The target is the lipid/polyisoprenoid-binding YceI-like domain-containing protein from Rhizobium.

Target sequence: MNKKFALALFAFSSIAAPAFAADYAIDPTHTHVAFKIDHVGFSHVLGYFATVAGTLSFDPANAGASKLNVTIQADSLNTNFAQRDTDLKGADWLDTAEFSTITYVGKTFTKTDDTHGTIAGDLTIRGVAKPVTLNVTLNKIGVHPMTKDDAVGFDATATFKRSDFGIKTYLPYIGDDITVDISTEAHAAK

Starting nanobody, numbered sequentially along its chain: QVQLQESGGGLVQAGGSLRLSCAASGNTFNIRIMGWYRQAPGKEREFVASILGSVLPDYADSVKGRFTISRDNAKNTVYLQMNSLKPEDTAVYYCAVHKFGNDLMIRPKKYWGQGTQVTVSS

Modelled complex:
């Protein structure tokens, strides 16, 4: 048997590993948490939180066994206007001096198709925990082309009422509904 | 630097009507929200109604359908038409104004009137 036949046997014996449940750390440099809120019916103020960390345990074969924990630094708020950002961090709004973090704990993962699902979980703002559902799209799972580790990418959306968290300042003139758009990459923990 | 003058209070029988007025004077630039609060004896001051500009009113649940807020921007005057008055409406009514720039998310300067008494007899 020549060396070419033996090499071809090893090449054809290369089997992709089955997808397994894995623990991932959210990549803060490729994670975006954006929001918008109505301003007097004329426009939305758009903003984001710059400092986000989290962990994901994701089982692609059993989404129901998955877990998510996210921590956002509330004072990382940015709406591209420093005077507004200062007041939004104040006692009438987020009160970041007393409540330094916003957290999300995913409780129930439900798959609706191969790339879509929901997470039911608790969002905590100003120390008040309320159920909020994330509508999730799985963009990719596999080896990251740049870092060469196992990675996963998701988009998510949610809507919630700020008044449910006790933030009622200037209702109804400033909108109650907060729309959130999220995009994230996460990498396997070692 | 904003002065508020309330008028139109008084004594009225239950089921009656009153019309409150509040005129703002002095530095009236950027008065965005005008409104009314009330305080009954032994109670905390509570929201009654407000209006943004002349077109977006808001009301406390206890007065919806009975009270109507309106505003004359040219006169810097807010009005509260109070119909179907009840003894529970008895309070000192305070005019309030909030001066904002162009962003309601940035803290306003707030001004209060001295109050006008409304007494509703049974």
């Amino acid at each position: 048997m020549n060396k070419k036949f033996a090499l071809a046997l090893f090449a054809f014996s290369s089997i992709a590993a089955p997808a397994f449940a894995a623990d991932y750390a959210i990549d803060p440099t490729h994670t975006h948490v954006a929001f918008k809120i109505d301003h007097v019916g004329f426009s939305h103020v758009l903003g984001y939180f710059a400092t986000v960390a989290g962990t994901l345990s994701f089982d692609p074969a059993n989404a129901g066994a998955s877990k998510l924990n996210v921590t956002i630094q509330a004072d990382s708020l940015n709406t591209n206007f420093a005077q507004r950002d200062t007041d939004l961090k104040g006692a009438d709004w987020l009160d970041t001096a007393e409540f330094s973090t916003i957290t999300y704990v995913g409780k129930t993962f439900t798959k609706t198709d191969d790339t879509h699902g929901t997470i039911a979980g608790d969002l905590t703002i100003r120390g008040v925990a309320k159920p909020v559902t994330l509508n999730v799209t799985l963009n990719k799972i596999g080896v990251h082309p740049m870092t060469k580790d196992d990675a996963v990418g998701f988009d998510a959306t949610a809507t919630f009422k700020r008044s449910d968290f006790g933030i009622k300042t200037y209702l109804p003139y400033i909108g109650d509904d907060i729309t959130v758009d999220i995009s994230t990459e996460a990498h396997a923990a070692k | 630097q904003v002065q508020l003058q309330e008028s139109g209070g008084g004594l009225v029988q239950a089921g009656g009507s009153l019309r409150l007025s509040c005129a703002a004077s002095g530095n009236t630039f950027n008065i965005r929200i005008m409104g009314w609060y009330r305080q009954a004896p032994g109670k905390e001051r509570e929201f009654v109604a407000s209006i943004l500009g002349s077109v977006l009113p808001d009301y406390a649940d206890s007065v919806k359908g009975r009270f109507t807020i309106s505003r004359d921007n040219a006169k810097n005057t807010v009005y509260l038409q109070m119909n179907s008055l009840k003894p529970e409406d008895t309070a000192v009514y305070y005019c309030a104004v909030h001066k904002f720039g162009n962003d309601l998310m940035i803290r306003p300067k707030k001004y209060w009137g001295q109050g006008t008494q409304v007494t509703v007899s049974s």

Every structure and binding outcome described here was predicted by computation rather than measured.

## Mutant 1: L104F and R107N

Both substitutions fell in CDR3 of the starting nanobody, which served as the template, the best design so far. Leu104 lay against the target's Val40 and Ile174 and made a backbone hydrogen bond to His39. The backbone of Arg107 bonded to the target's Asp87.

With L104F and R107N, the binder was predicted to bind far less tightly. No reliable bound structure emerged. A rigid ring may have fitted poorly in leucine's place, but the paired changes left the cause open.

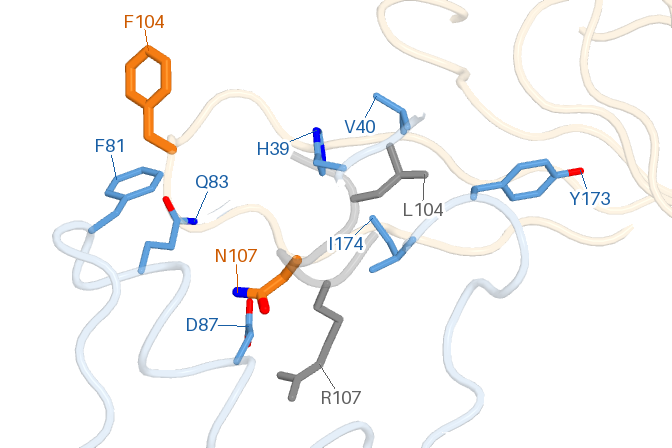
L104F and R107N laid onto the template's pose near target His39, Val40, Asp87 and Ile174, with old side chains gray, new ones orange and target residues blue. Here and below, any dashes link polar atoms that lie close in one sampled model; some don't hold up in repeat predictions, and the text doesn't count them.

## Mutant 2: I51T and R107S

Ile51, in CDR2, only grazed the target's Tyr173, while Arg107 held Asp87 of a target helix through its backbone.

The mutant was predicted to bind about as well as the template, which was retained. Thr51 remained peripheral. Ser107 kept the backbone bond and added a side-chain hydrogen bond to Asp87, suggesting that a small hydroxyl could serve here without a positive charge.

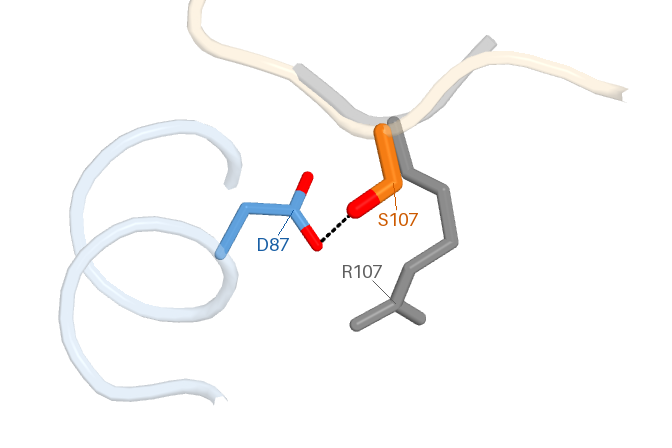
R107S beside target Asp87.

## Mutant 3: V55T and M105F

Val55, in CDR2, had no consistent contact with the target. Met105, in CDR3, sat in a largely hydrophobic pocket formed by the target's Ile37, Val45, Arg84, Leu88, Trp93 and Ile174.

This mutant's predicted grip was tighter than before, and it became the template. Phe105 kept methionine's partners and also reached His39, while Thr55 stayed clear of the target. The broad aromatic ring probably filled the pocket more completely, although neither substitution was tested alone.

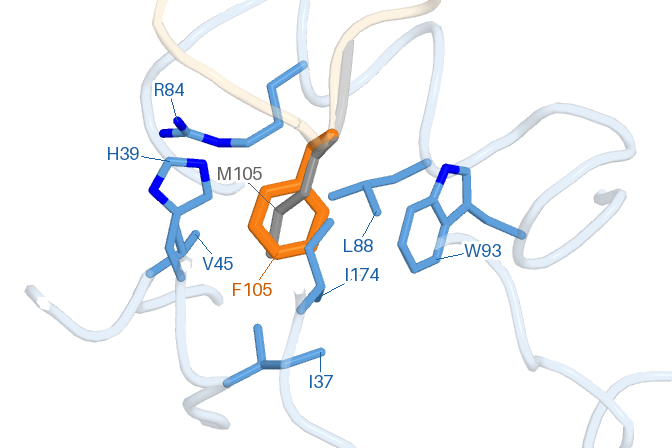
M105F among target Ile37, His39, Val45, Arg84, Leu88, Trp93 and Ile174.

## Mutant 4: F29S and F100Q

Phe29, in CDR1, made no lasting contact with the target. Phe100, in CDR3, rested against Tyr170 in a target loop.

Predicted affinity fell sharply with F29S and F100Q, and the complex could not be modelled with confidence. Polar glutamine may have covered the tyrosine poorly. Phe29 could also have mattered indirectly, since a hydrophobic residue in this part of CDR1 often supports the loop from within.

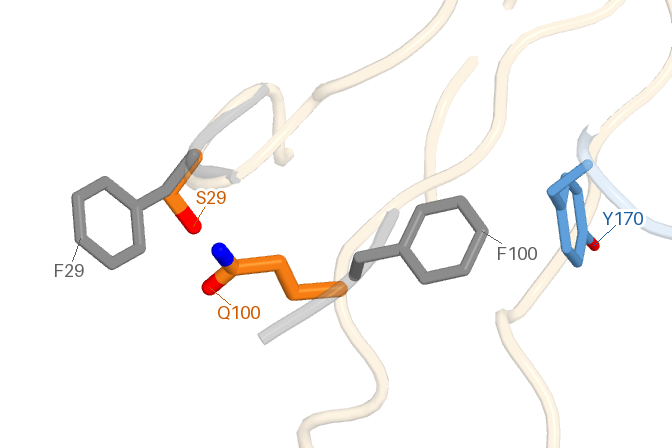
F100Q and F29S laid onto the template's pose, with target Tyr170.

## Mutant 5: L56V and R107Y

Leu56, in CDR2, leaned on the target's Tyr173 and bonded to it through the backbone. In the current template, Arg107 formed a salt bridge with Asp87 alongside its backbone bond.

With L56V and R107Y, modelled binding was much weaker, and no dependable pose was found. Lost charge seemed an incomplete explanation, because serine had been tolerated at 107. Tyrosine's bulk, or valine's shorter reach and branching near the backbone, may have spoiled the fit.

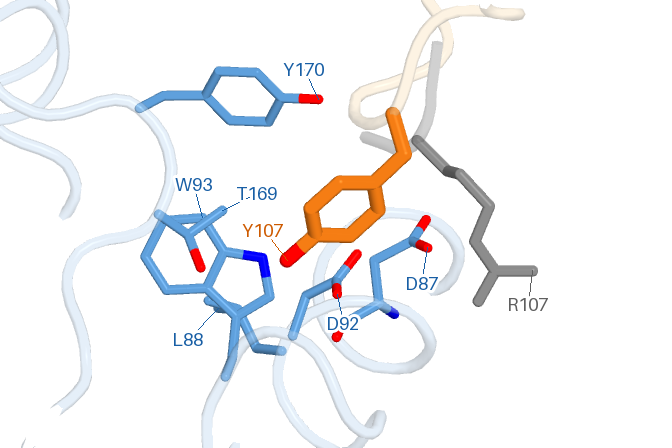
R107Y laid onto the template's pose near target Asp87, Leu88, Trp93 and Tyr170.

## Mutant 6: D58H and R107S

Asp58, in CDR2, lay against the target's Pro172. Arg107 engaged Asp87 through both its backbone and its charge.

The pair left predicted binding much as it was, so the template stayed. His58 still met Pro172, and Ser107 kept the backbone bond while replacing the salt bridge with a hydrogen bond. Nearby, the binder's Leu56 lost its packing against Tyr173. The salt bridge looked dispensable, though a gain at one position could have hidden a loss at the other.

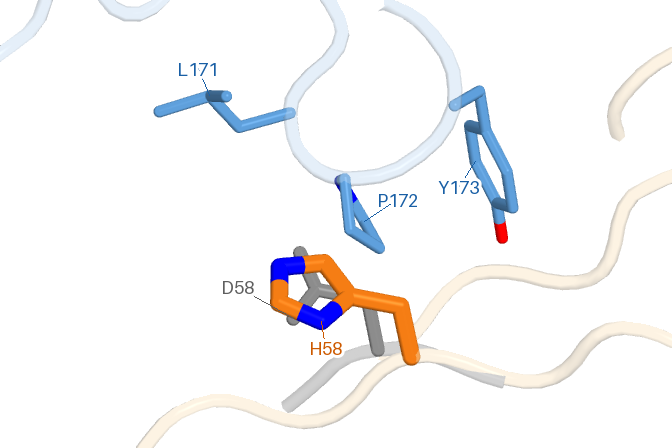
D58H beside target Leu171, Pro172 and Tyr173.

## Mutant 7: L104H and F105S

These neighbors carried much of CDR3's hydrophobic contact. Leu104 touched the target's Val40 and Ile174 and made the backbone bond to His39, while Phe105 occupied the pocket lined by Ile37, Leu88 and Trp93.

The mutant's computed grip was far looser than the template's, with no trustworthy bound arrangement. Serine would leave the pocket mostly empty, and histidine would put polar atoms against nonpolar side chains. Either could have undermined the interface.

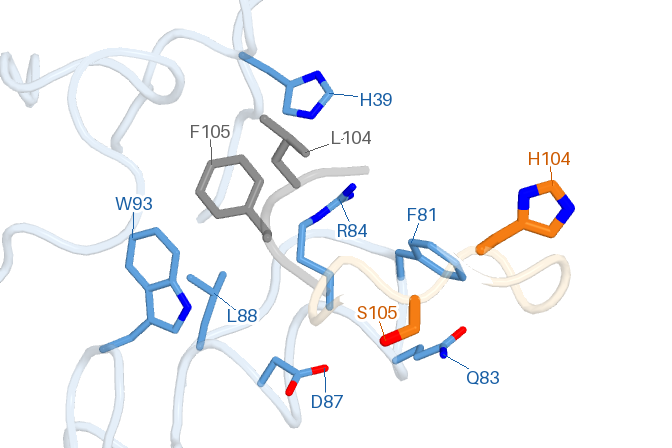
F105S and L104H laid onto the template's pose near target His39, Arg84, Leu88 and Trp93.

## Mutant 8: D58S and H98G

Both original residues touched the same target loop: Asp58 at Pro172, and His98, in CDR3, at Tyr170.

Affinity was expected to drop steeply after these substitutions, and the model settled on no convincing pose. Both removed side-chain surface that had faced the loop. Glycine may also have made the base of CDR3 too flexible to present its hydrophobic residues well.

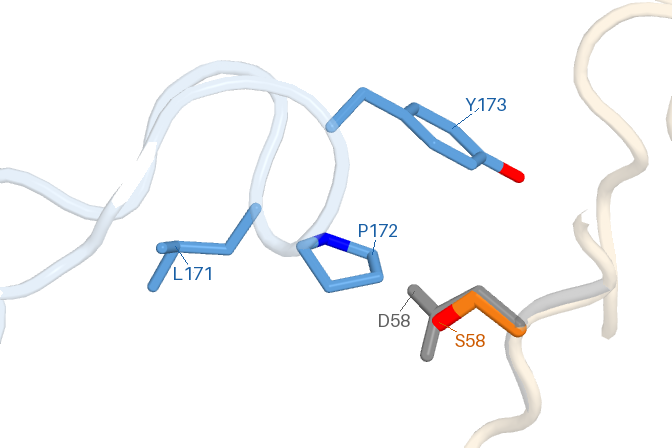
D58S laid onto the template's pose beside target Leu171, Pro172 and Tyr173.

## Mutant 9: L56R and F100N

Leu56 supplied packing and a backbone bond to the target's Tyr173, and Phe100 covered Tyr170.

With L56R and F100N, the binder was predicted to bind less tightly. Asn100 stayed against Tyr170 and gained a hydrogen bond to it, but Arg56 lost steady contact with the target. The binder's Ile33 left both tyrosines, and Ser50 lost its backbone bond to Tyr173. Meanwhile, its Phe29 and Leu104 met Tyr173, and the backbone of Phe105 bonded to Trp93. The interface seemed to have shifted, with the new contacts failing to repay those lost.

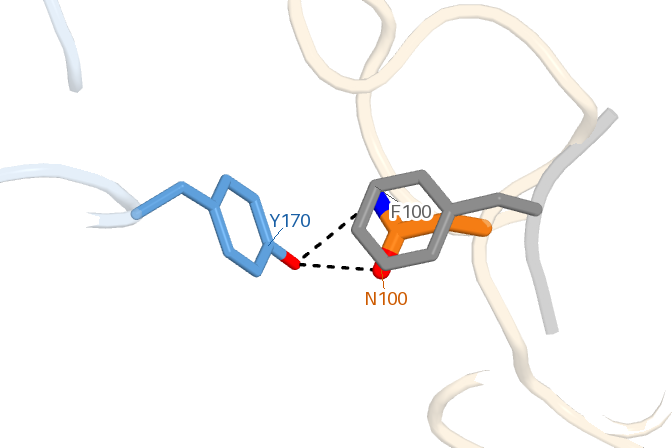
F100N beside target Tyr170.

## Mutant 10: I33V and D58K

Ile33, in CDR1, contacted both Tyr170 and Tyr173 of the target, while Asp58 met Pro172.

This mutant bound far more loosely in the prediction. Val33 no longer made steady contact, Lys58 merely brushed Leu171 and Tyr173, and the binder's Ser50 lost its backbone bond to Tyr173. Valine may have been too short to reach the rings, and a long, charged lysine may have suited the proline poorly.

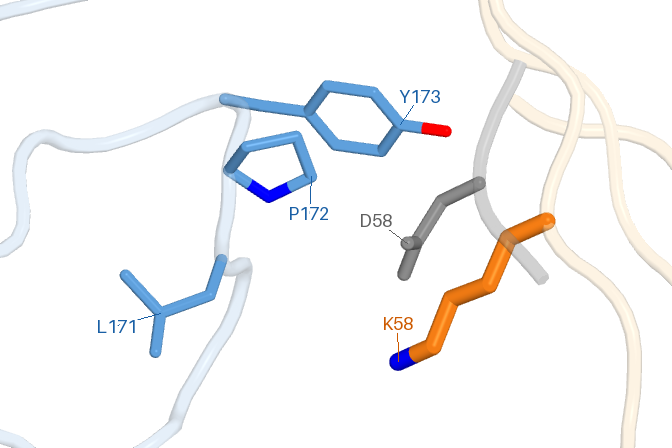
D58K near target Leu171, Pro172 and Tyr173.

## Mutant 11: F100Q and I106Y

Phe100 sat against the target's Tyr170. Ile106, also in CDR3, nestled against the target's Phe81 and the helical residues Gln83 and Arg84.

The predicted grip was much looser than before, and the binder could not be placed reliably. Tyrosine may have been too large beside the helix. Glutamine at 100 had now appeared in two sharply weakened mutants, making it suspect, but each carried another plausible cause.

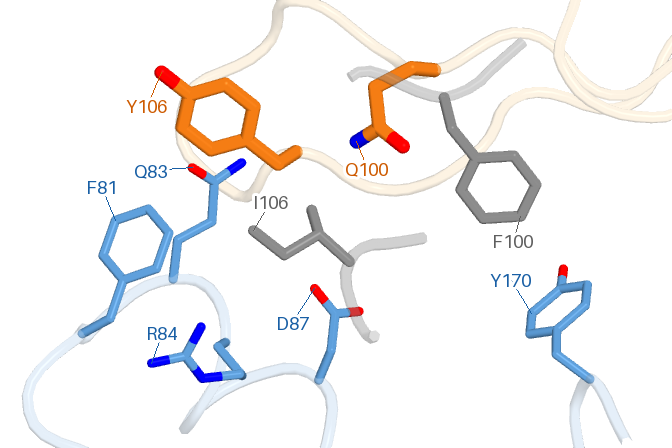
I106Y and F100Q laid onto the template's pose near target Phe81, Gln83, Arg84 and Tyr170.

## Mutant 12: I51V and F105H

Ile51 made only glancing contact with the target's Tyr173, whereas Phe105 was surrounded by the hydrophobic pocket.

Computed affinity decreased greatly, leaving no credible bound structure. F105H was the likelier cause, since position 51 had tolerated threonine. Histidine offers a flat ring, but it is smaller than phenylalanine, and its nitrogens are costly to bury without hydrogen-bonding partners.

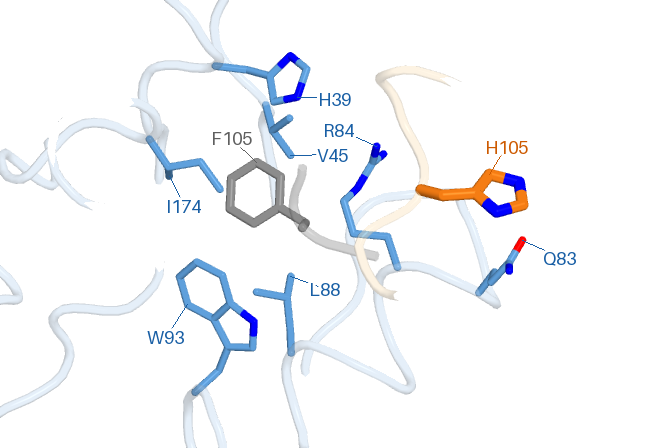
F105H laid onto the template's pose among target His39, Val45, Arg84, Leu88, Trp93 and Ile174.

## Mutant 13: S50G and I51L

Ser50, in CDR2, made both backbone and side-chain hydrogen bonds to the target's Tyr173, which Ile51 just skimmed.

With S50G and I51L, predicted binding became far weaker. Gly50 retained the backbone bond but had no hydroxyl to offer, and Leu51 remained marginal. The missing side-chain bond was the visible loss, although glycine's flexibility or altered packing within the nanobody could have contributed.

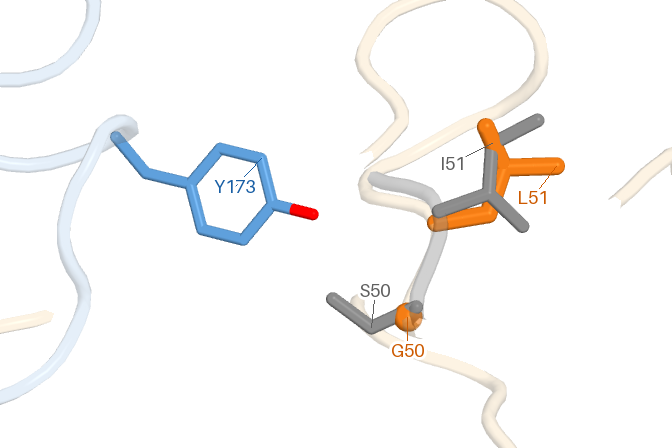
S50G and I51L beside target Tyr173.

## Mutant 14: D58H and F100M

Asp58 bordered the target's Pro172, and Phe100 lay against Tyr170.

The mutant was predicted to bind more tightly and became the template. His58 and Met100 kept the same partners. Elsewhere in the binder, His98 gained a hydrogen bond to Tyr170 and Leu104 came against Tyr173. Flexible, nonpolar methionine may have let the tyrosine loop settle closer, while histidine offered the proline a flat face. D58H had brought no net gain alongside R107S, which hinted at a role for F100M without isolating it.

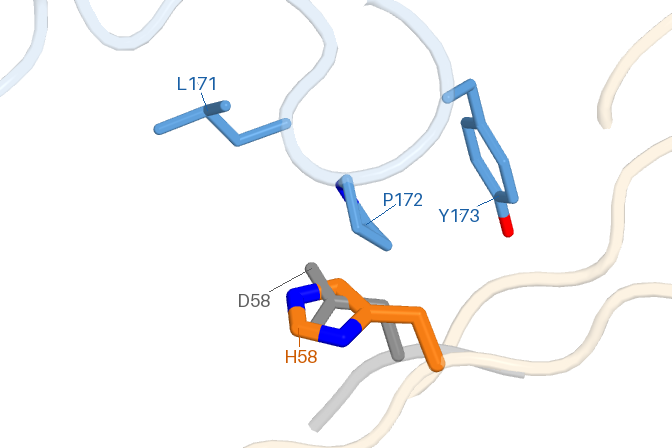
D58H beside target Leu171, Pro172 and Tyr173.

## Mutant 15: F105L and P108L

Phe105 filled the target's pocket and, in this template, made a backbone hydrogen bond to Trp93. Pro108, further along CDR3, touched Tyr170.

This mutant's modelled grip was far looser, no well-defined complex was obtained, and the template was kept. Leucine at 105 preserved hydrophobicity but may have lacked the ring's reach. Replacing proline also removed a backbone constraint that could have held CDR3 in shape.

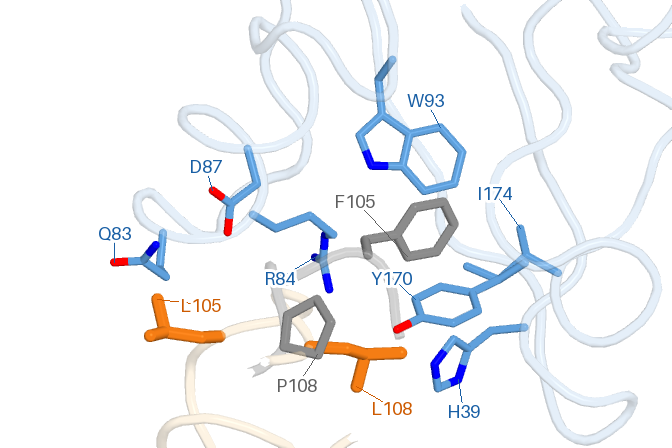
F105L and P108L laid onto the template's pose near target His39, Arg84, Trp93, Tyr170 and Ile174.

## The resulting design and what the target favors

The best design overall was mutant 14, carrying V55T, D58H, F100M and M105F. It was predicted to bind far better than the starting nanobody, with moderate confidence in the modelled interface.

Final sequence: QVQLQESGGGLVQAGGSLRLSCAASGNTFNIRIMGWYRQAPGKEREFVASILGSTLPHYADSVKGRFTISRDNAKNTVYLQMNSLKPEDTAVYYCAVHKMGNDLFIRPKKYWGQGTQVTVSS

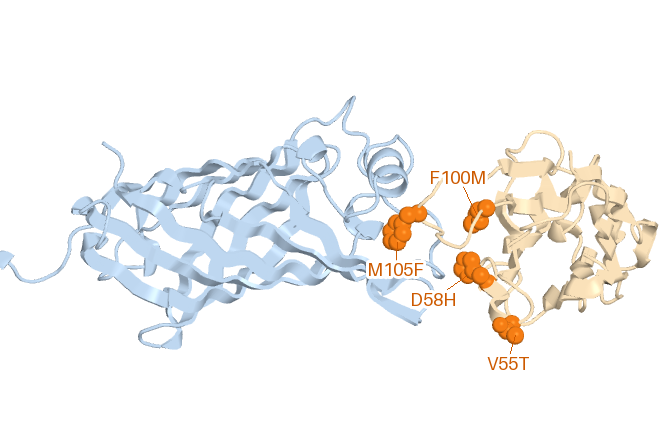
The whole final complex, with the target pale blue, the binder pale orange and side chains that differ from the start as orange spheres.

The predictions favored a hydrophobic CDR3 anchor. Phenylalanine at binder position 105 suited the pocket around target Ile37, Val45, Leu88 and Trp93, flanked by the aliphatic Leu104 and Ile106. The binder's Asp103 formed a salt bridge with Arg84, though it was never varied. Position 107 bonded to Asp87 through its backbone and accepted arginine or serine.

They also favored close contact with the target loop from Tyr170 to Tyr173. The binder's Ile33, His98, Met100 and Pro108 surrounded Tyr170, His58 met Pro172, and Ser50, Leu52 and Leu56 hydrogen-bonded to Tyr173. The best model combined a hydroxyl at 50, a flat ring at 58 and a flexible nonpolar side chain at 100.

Because substitutions came in pairs, the warnings remained tentative. The predictions disfavored smaller or polar residues at 105, rings at 104, 106 or 107, amides at 100, long positive side chains at 56 or 58, and trimming or replacing the residues at 33, 50, 98 and 108 that held the tyrosine loop.